The target is an aspartate kinase from Alphaproteobacteria: MPHAINLRAVPGVFSVARLSPDATLPAWFDGPGFSAMVRSDDELTLVCLQDRVPTTVEVEPNWRCLRSLGPIPFNATGILQSLIQPISEQGIGVFVLCTFDGEHILVPEKDWDKAAVSLQEAGHVFVS

The starting binder was this antibody Fv: VH: QVQLQESGPGLVKPSETLSLTCTVSGFTSKHFVIHWVRQAPGKGLEWLGVIFSNGTIKYNTPFTSRLTISVDTSKNQFSLKLSSVTAADTAVYYCARVQDGLFLHWGQGTLVTVSS VL: EIVLTQSPDFQSVTPKEKVTITCRASQSVGNNLHWYQQKPDQSPKLLIKHASESLSGIPSRFSGSGSGTDFTLTINSLEAEDAATYYCQQDLIYPSTFGQGTKLEIK

A model of the two together, with the target as the first chain:
Amino acid sequence: MPHAINLRAVPGVFSVARLSPDATLPAWFDGPGFSAMVRSDDELTLVCLQDRVPTTVEVEPNWRCLRSLGPIPFNATGILQSLIQPISEQGIGVFVLCTFDGEHILVPEKDWDKAAVSLQEAGHVFVS
Amino acid sequence: QVQLQESGPGLVKPSETLSLTCTVSGFTSKHFVIHWVRQAPGKGLEWLGVIFSNGTIKYNTPFTSRLTISVDTSKNQFSLKLSSVTAADTAVYYCARVQDGLFLHWGQGTLVTVSS
Amino acid sequence: EIVLTQSPDFQSVTPKEKVTITCRASQSVGNNLHWYQQKPDQSPKLLIKHASESLSGIPSRFSGSGSGTDFTLTINSLEAEDAATYYCQQDLIYPSTFGQGTKLEIK
């Protein structure tokens, strides 16, 4: 791979929650750890540590998260592809959040070990 | 506004299967969260289970062997089946739509009596 | 499973009095506790969300307080229409559970 990316495992297990587009941001969303909020015309999506989300909320549960480490220029091409392609070749679905400083990639917890091995075999490095 | 209506037989014999339908109107979103709750006469509320629009179904532990929850999305109809009923299953059965994690829309409830 | 214990089970009350109903959780639920009103032959109605947050269309005489394991529903200046059974409910930990209920009757 032309891109060897340094990666870090983000602590914890995450949920991807769905609320209505008009929902007020709930208090349970506030807290420590990685989180993300995306509001569109159709939905409000909240990503946060799993044990914060009430059981009545619609979720896709049981995600682990890895993060790409920079610097990665905005004009660099193929960065996201180089990360997701090895995982996709193993038949593993992902949830991706691209931010100013890089990517957070959610992988199903049950597939974490296989995804990590596939990334290492593709030349990526998990740093501590 | 959103309305939920439970329907089914008022009387079920012991050992048979209780079968209920919840019809949802006034709501057209493909994203739904429907819970089932029951209330024995003179008693409190007991949560039975939930179905989410992504196909996830969760049951309260005592009911996992007897309870089936399903949906027909073409009809906006939600079904509950409880097998091998006894007198302890006599209750008013509610379906409820959850909005943003909260039980905001409840059906009127339907009484099911288990008796010989 | 989280057990919610309400107090009192029953109370006969006079209009315009202040009424206090408590709910105790067997372990912490943070603010994930909600209060419902159920009038005879009706379905439950949400009164207070997340322990203390008010809802549009609910009279201001209803308020909630508490966090963790100890919660209170307060009705200031009770009205005759408030005769009902009141339930607390937690949704933090599967399965969701309800308190046993508190029935209020008018003297």

The site centred on a target loop running from Pro54 through Thr55, Thr56 and Val57 to Glu58, and on the following strand residues Val59 and Glu60. Target Arg18, Leu19 and Ser20 formed a second patch, with the helical Trp28 at the margin. Numbering is sequential along each chain and follows no antibody scheme.

All structures and outcomes here are model predictions, and none was measured experimentally. Each candidate was compared with its parent, the best design up to that point.

The first candidate combined heavy-chain Gly101→Glu / light-chain Ser96→Lys and ranked far lower than the parent. Gly101, in CDR-H3, had hydrogen-bonded to target Thr56 through its backbone, while Ser96, in CDR-L3, had grazed target Thr55. Long, charged side chains may have crowded this loop, but the candidate could not be placed reliably enough to tell.

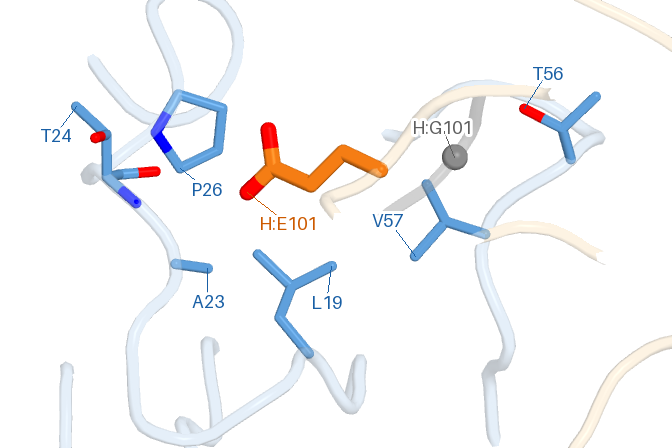
Heavy-chain Gly101→Glu is overlaid on the parent's pose near target Thr56 and Val57, with the old side chain gray, the new one orange and target residues blue. The close-ups each come from a single predicted structure, whose polar contacts are dashed; some don't hold up in repeat predictions, and the text doesn't count them.

Heavy-chain His31→Lys / Phe52→Tyr underperformed badly in silico. His31 in CDR-H1 had rested against target Arg18, and Phe52 in CDR-H2 against target Val57 and Glu58. Lysine would bring a positive charge close to the arginine, and tyrosine would add a hydroxyl needing room and a partner. With no dependable model of the complex, either remained a possible cause.

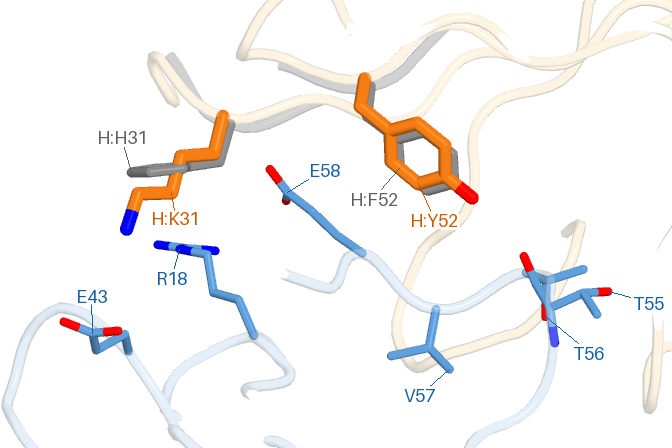
Heavy-chain His31→Lys / Phe52→Tyr is laid onto the parent's pose beside target Arg18, Val57 and Glu58.

With heavy-chain Phe32→Tyr / Asp100→Lys, the Fv was expected to be a much weaker binder. Phe32 had made no consistent contact, whereas Asp100 in CDR-H3 had leaned on target Leu19 and hydrogen-bonded to both the backbone and side chain of target Ser20. Lysine cannot accept hydrogen bonds as a carboxylate does, making it the likelier culprit, although the new contacts were unresolved.

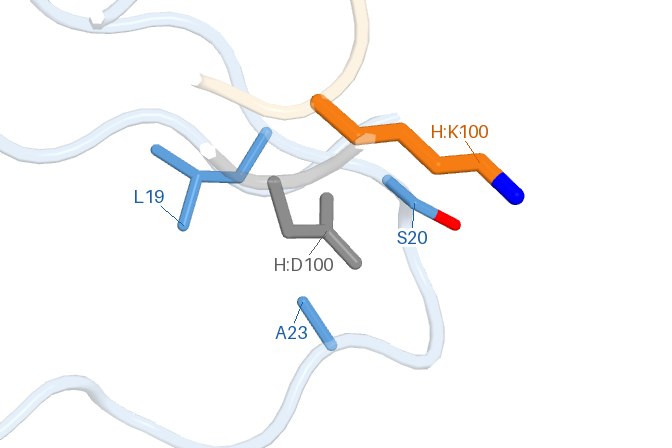
Heavy-chain Asp100→Lys is shown with target Leu19, Ser20 and Ala23.

The pair heavy-chain Phe103→Tyr / light-chain Asp91→Arg was predicted to be severely damaging. Phe103 had packed against target Thr56. Asp91, in CDR-L3, had lain against target Pro54 and Thr56, hydrogen-bonding to Thr55 through its backbone and to Thr56 through its side chain. No credible binding mode emerged, perhaps because arginine was too long for so close a fit or the added hydroxyl disturbed the packing.

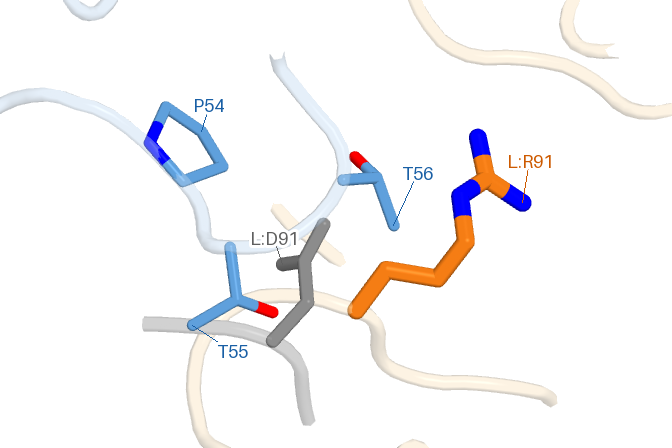
Light-chain Asp91→Arg appears beside target Pro54, Thr55 and Thr56.

Light-chain Asn32→Ser / Asp91→Ser was far inferior by the score. Asn32 in CDR-L1 had only brushed target Trp28 and Pro54, so Asp91 had more to lose. The placement was uncertain, but excess bulk could hardly explain this result. Serine may have been too short to replace the aspartate's hydrogen bond to target Thr56.

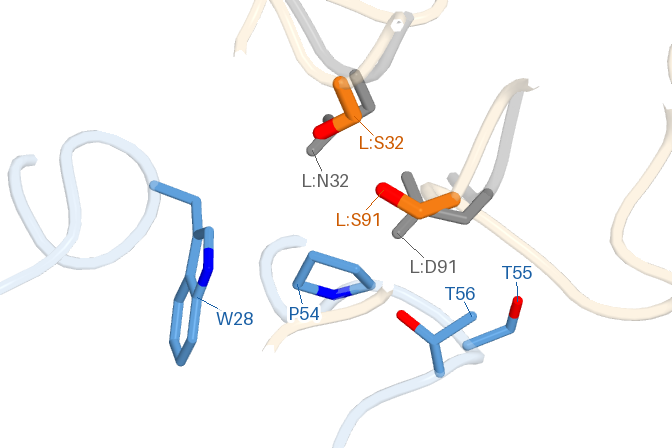
Light-chain Asn32→Ser / Asp91→Ser is superimposed on the parent's pose with target Trp28, Pro54, Thr55 and Thr56.

A candidate carrying heavy-chain Asp100→Asn / Gly101→Leu ranked far below the parent. These neighbours had linked the two patches through hydrogen bonds to target Ser20 and Thr56, and no trustworthy complex was obtained without them. Asparagine keeps the shape of aspartate but loses its charge and trades an acceptor for a donor. Leucine adds bulk and restricts the backbone, which may have reshaped CDR-H3.

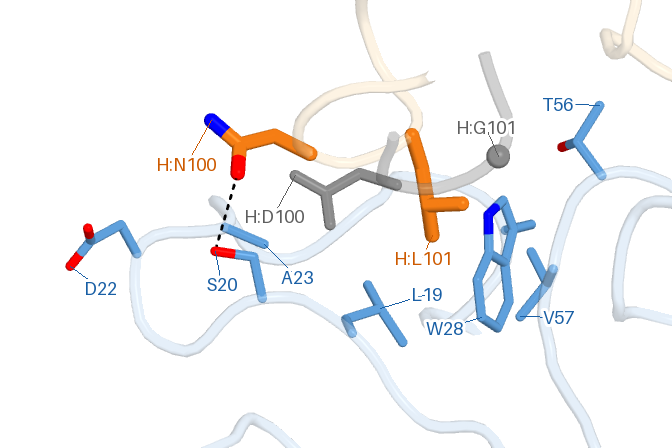
Heavy-chain Asp100→Asn / Gly101→Leu is drawn with target Leu19, Ser20, Trp28 and Thr56.

For heavy-chain His31→Pro / Phe52→Val, the prediction was a much weaker binder. The substitutions removed the rings that had met target Arg18, Val57 and Glu58. Proline could also have bent CDR-H1, and valine offers less reach than phenylalanine, but the modelled complex was too doubtful to distinguish these effects.

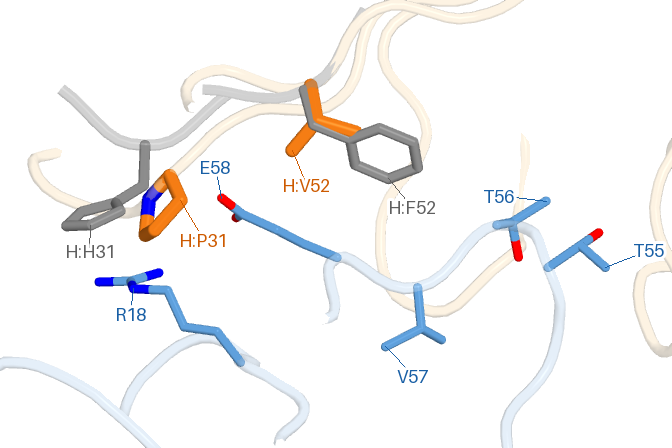
Heavy-chain His31→Pro / Phe52→Val is set on the parent's pose near target Arg18, Val57 and Glu58.

Heavy-chain His31→Trp / Val98→Tyr underperformed the parent by a wide margin in silico. His31 had touched target Arg18, and Val98 in CDR-H3 had sat against target Thr56. Both replacements were larger, and could have held the surfaces apart where they already met. The candidate found no convincing position in which to check this.

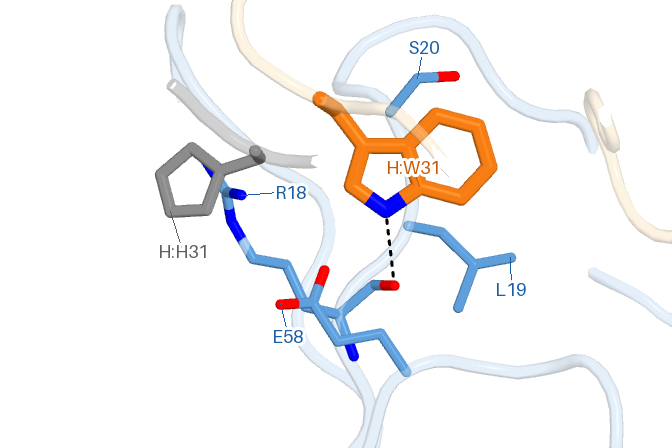
Heavy-chain His31→Trp is shown alongside target Arg18, Leu19, Ser20 and Glu58.

Light-chain His50→Phe / Leu92→Gln ranked higher and became the parent. His50 in CDR-L2 had only skimmed target Trp28, whereas Phe50 packed against it, as suits a nonpolar aromatic ring beside an indole. Position 92 stayed in glancing contact with target Asp51 and Thr55, polar surroundings that may have suited glutamine better than leucine. The gain could not be assigned to either substitution alone.

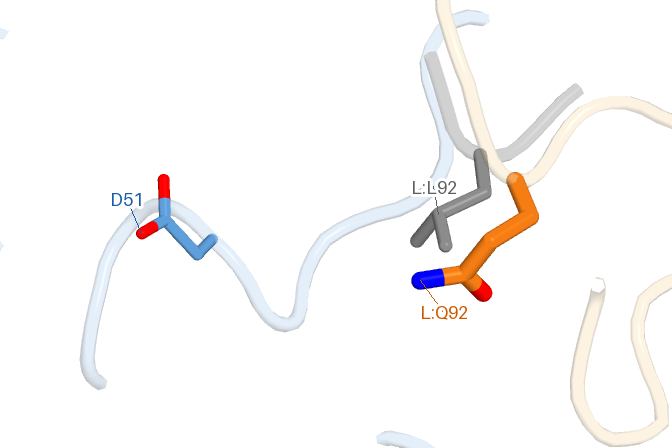
Light-chain Leu92→Gln appears next to target Asp51.

On this parent, heavy-chain Phe52→Ile / light-chain Tyr94→Leu was predicted to be highly damaging. Phe52 had lain against target Glu58, and Tyr94 in CDR-L3 against target Thr55. The new contacts could not be established. Each substitution exchanged a flat ring for a branched aliphatic group, suggesting that hydrophobicity alone was insufficient at one or both positions.

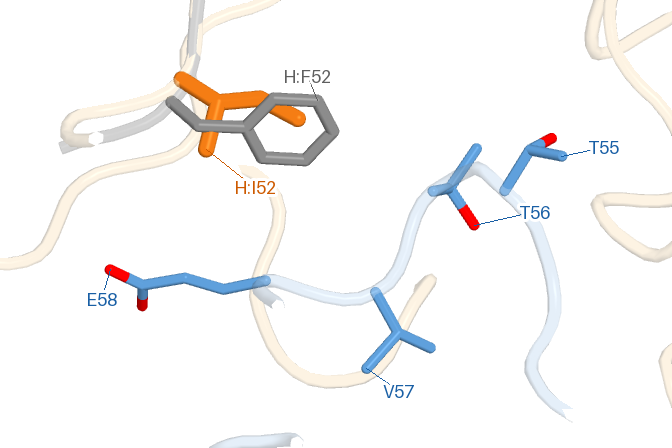
Heavy-chain Phe52→Ile is drawn beside the target stretch from Thr55 to Glu58.

Light-chain Phe50→Leu / Asp91→Arg ranked much lower. It removed the ring lying against target Trp28 and again replaced the aspartate that held target Thr55 and Thr56, leaving no reliable arrangement of the complex. Arg91 had now fared poorly with different partner substitutions, which cast suspicion on it without isolating its effect.

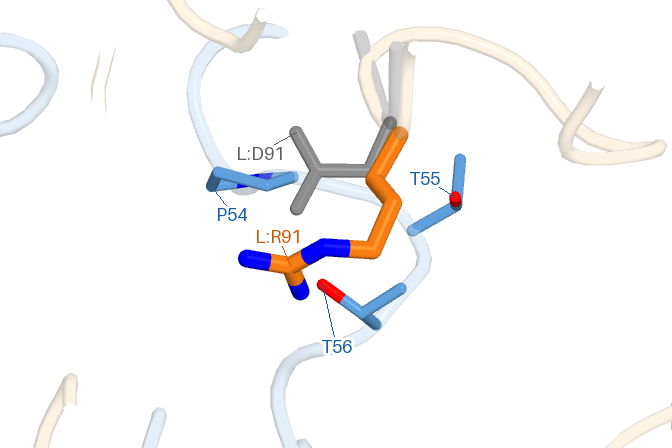
Light-chain Asp91→Arg is overlaid on the parent's pose with target Pro54, Thr55 and Thr56.

The combination heavy-chain Gly101→Asn / light-chain Asp91→Met was greatly inferior by the score. Both original residues had hydrogen-bonded to target Thr56. Methionine has no oxygen to take over the aspartate's bond, and asparagine may have lacked room where glycine had fitted. These explanations rested on the parent's structure, since the candidate's orientation was unsettled.

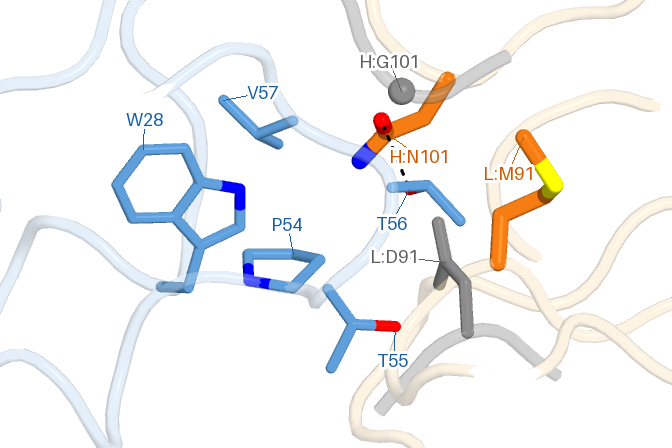
Heavy-chain Gly101→Asn / light-chain Asp91→Met is shown with target Trp28 and Pro54 through Val57.

Light-chain Asn32→Glu / Ser96→Val outperformed the parent in silico, and both substitutions were carried forward. Where Asn32 had lightly met target Trp28 and Pro54, Glu32 packed against Pro54, plausibly because its extra methylene reached the proline ring. Val96 grazed target Thr56 as well as Thr55, and a small nonpolar side chain may have suited their methyl groups. Either or both could have helped.

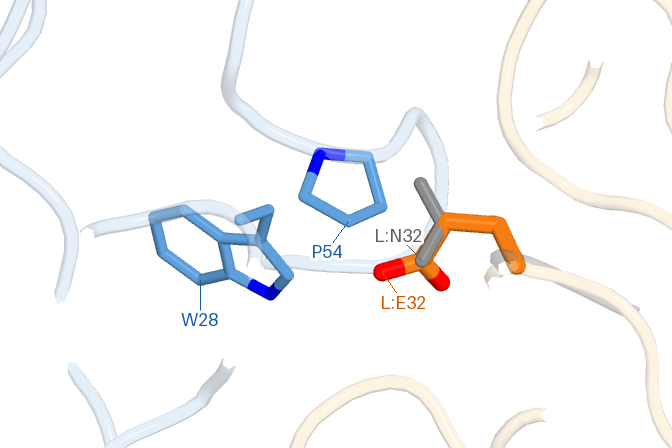
Light-chain Asn32→Glu appears with target Trp28 and Pro54.

With light-chain Ile93→Val / Tyr94→Arg, the candidate was expected to be a weaker binder, and the parent was kept. Position 93 lost its faint contact with target Thr55. Arg94 gave up the tyrosine's packing on that threonine and hydrogen-bonded to the backbone of target Val53.

The effects spread across the interface. Heavy-chain His31 gained packing and a hydrogen bond with target Glu58, and heavy-chain Gln99 bonded to target Ser20. However, the backbone hydrogen bonds from heavy-chain Gly101 to target Thr56 and from light-chain Asp91 to target Thr55 disappeared. The new contacts apparently did not make up for a looser hold on the central loop.

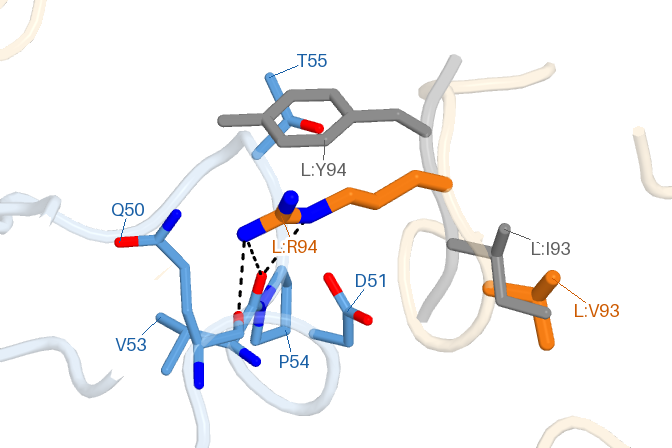
Light-chain Ile93→Val / Tyr94→Arg is shown near target Val53, Pro54 and Thr55, with the parent laid onto the candidate's pose.

Light-chain Gly30→Arg / Phe50→His was superior by the score and was retained. Gly30 in CDR-L1 had made no lasting contact, but Arg30 lay along target Arg52 and hydrogen-bonded to its backbone. Despite their like charges, arginines can pack together while one donates a bond to a carbonyl. Phe50 had already lost steady contact with target Trp28 in the parent, and the restored histidine made none either. Arg30 was therefore the more plausible contributor, though it was not tested alone.

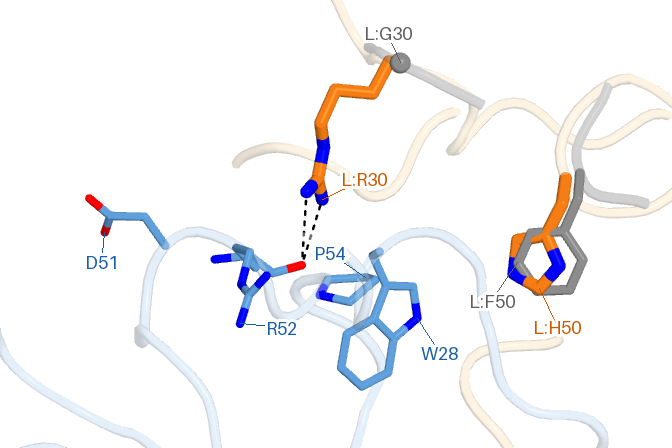
Light-chain Gly30→Arg / Phe50→His is drawn with target Trp28, Asp51, Arg52 and Pro54.

That candidate was the best overall: VH: QVQLQESGPGLVKPSETLSLTCTVSGFTSKHFVIHWVRQAPGKGLEWLGVIFSNGTIKYNTPFTSRLTISVDTSKNQFSLKLSSVTAADTAVYYCARVQDGLFLHWGQGTLVTVSS VL: EIVLTQSPDFQSVTPKEKVTITCRASQSVRNELHWYQQKPDQSPKLLIKHASESLSGIPSRFSGSGSGTDFTLTINSLEAEDAATYYCQQDQIYPVTFGQGTKLEIK

It differed from the start by light-chain Gly30→Arg / Asn32→Glu / Leu92→Gln / Ser96→Val, with the heavy chain unchanged. It ranked far higher than the starting Fv, although its interface was predicted with only moderate confidence.

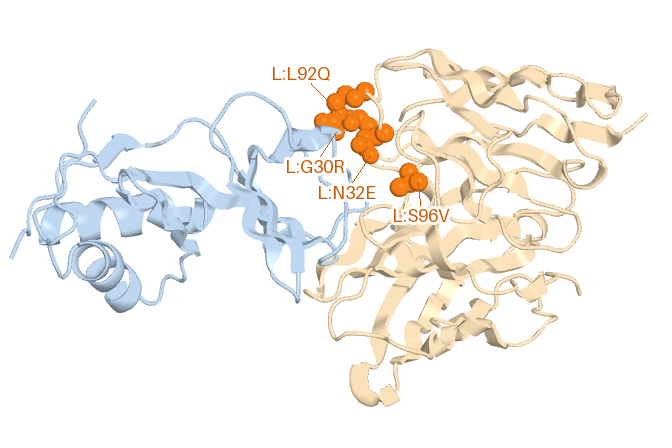
The whole final complex is shown with the target pale blue, the binder pale orange and the side chains that differ from the start as orange spheres.

The predictions favored a binder that held target Thr55 and Thr56 closely. That meant a short hydrogen-bond acceptor at light-chain Asp91, an aromatic ring at light-chain Tyr94, a compact hydrophobe at heavy-chain Val98 and no side chain at heavy-chain Gly101. Nearby, heavy-chain Asp100 supplied a carboxylate for target Ser20, and the rings of heavy-chain His31 and Phe52 covered target Arg18 and Glu58. The small polar heavy-chain Ser53 and Asn54, never varied, hydrogen-bonded along target Glu58 to Glu60.

The predicted gains came from the light-chain rim, with Arg30 reaching target Arg52, Glu32 against target Pro54, a polar Gln92 and a small nonpolar Val96. Light-chain position 50 did not need to remain phenylalanine. Because substitutions always came in pairs, these preferences were inferred for individual positions. The predictions argued against replacing either aspartate, enlarging heavy-chain positions 98 and 101, altering the contacting rings at heavy-chain 31 and 52 or light-chain 94, and trading backbone hydrogen bonds at the two target threonines for contacts elsewhere.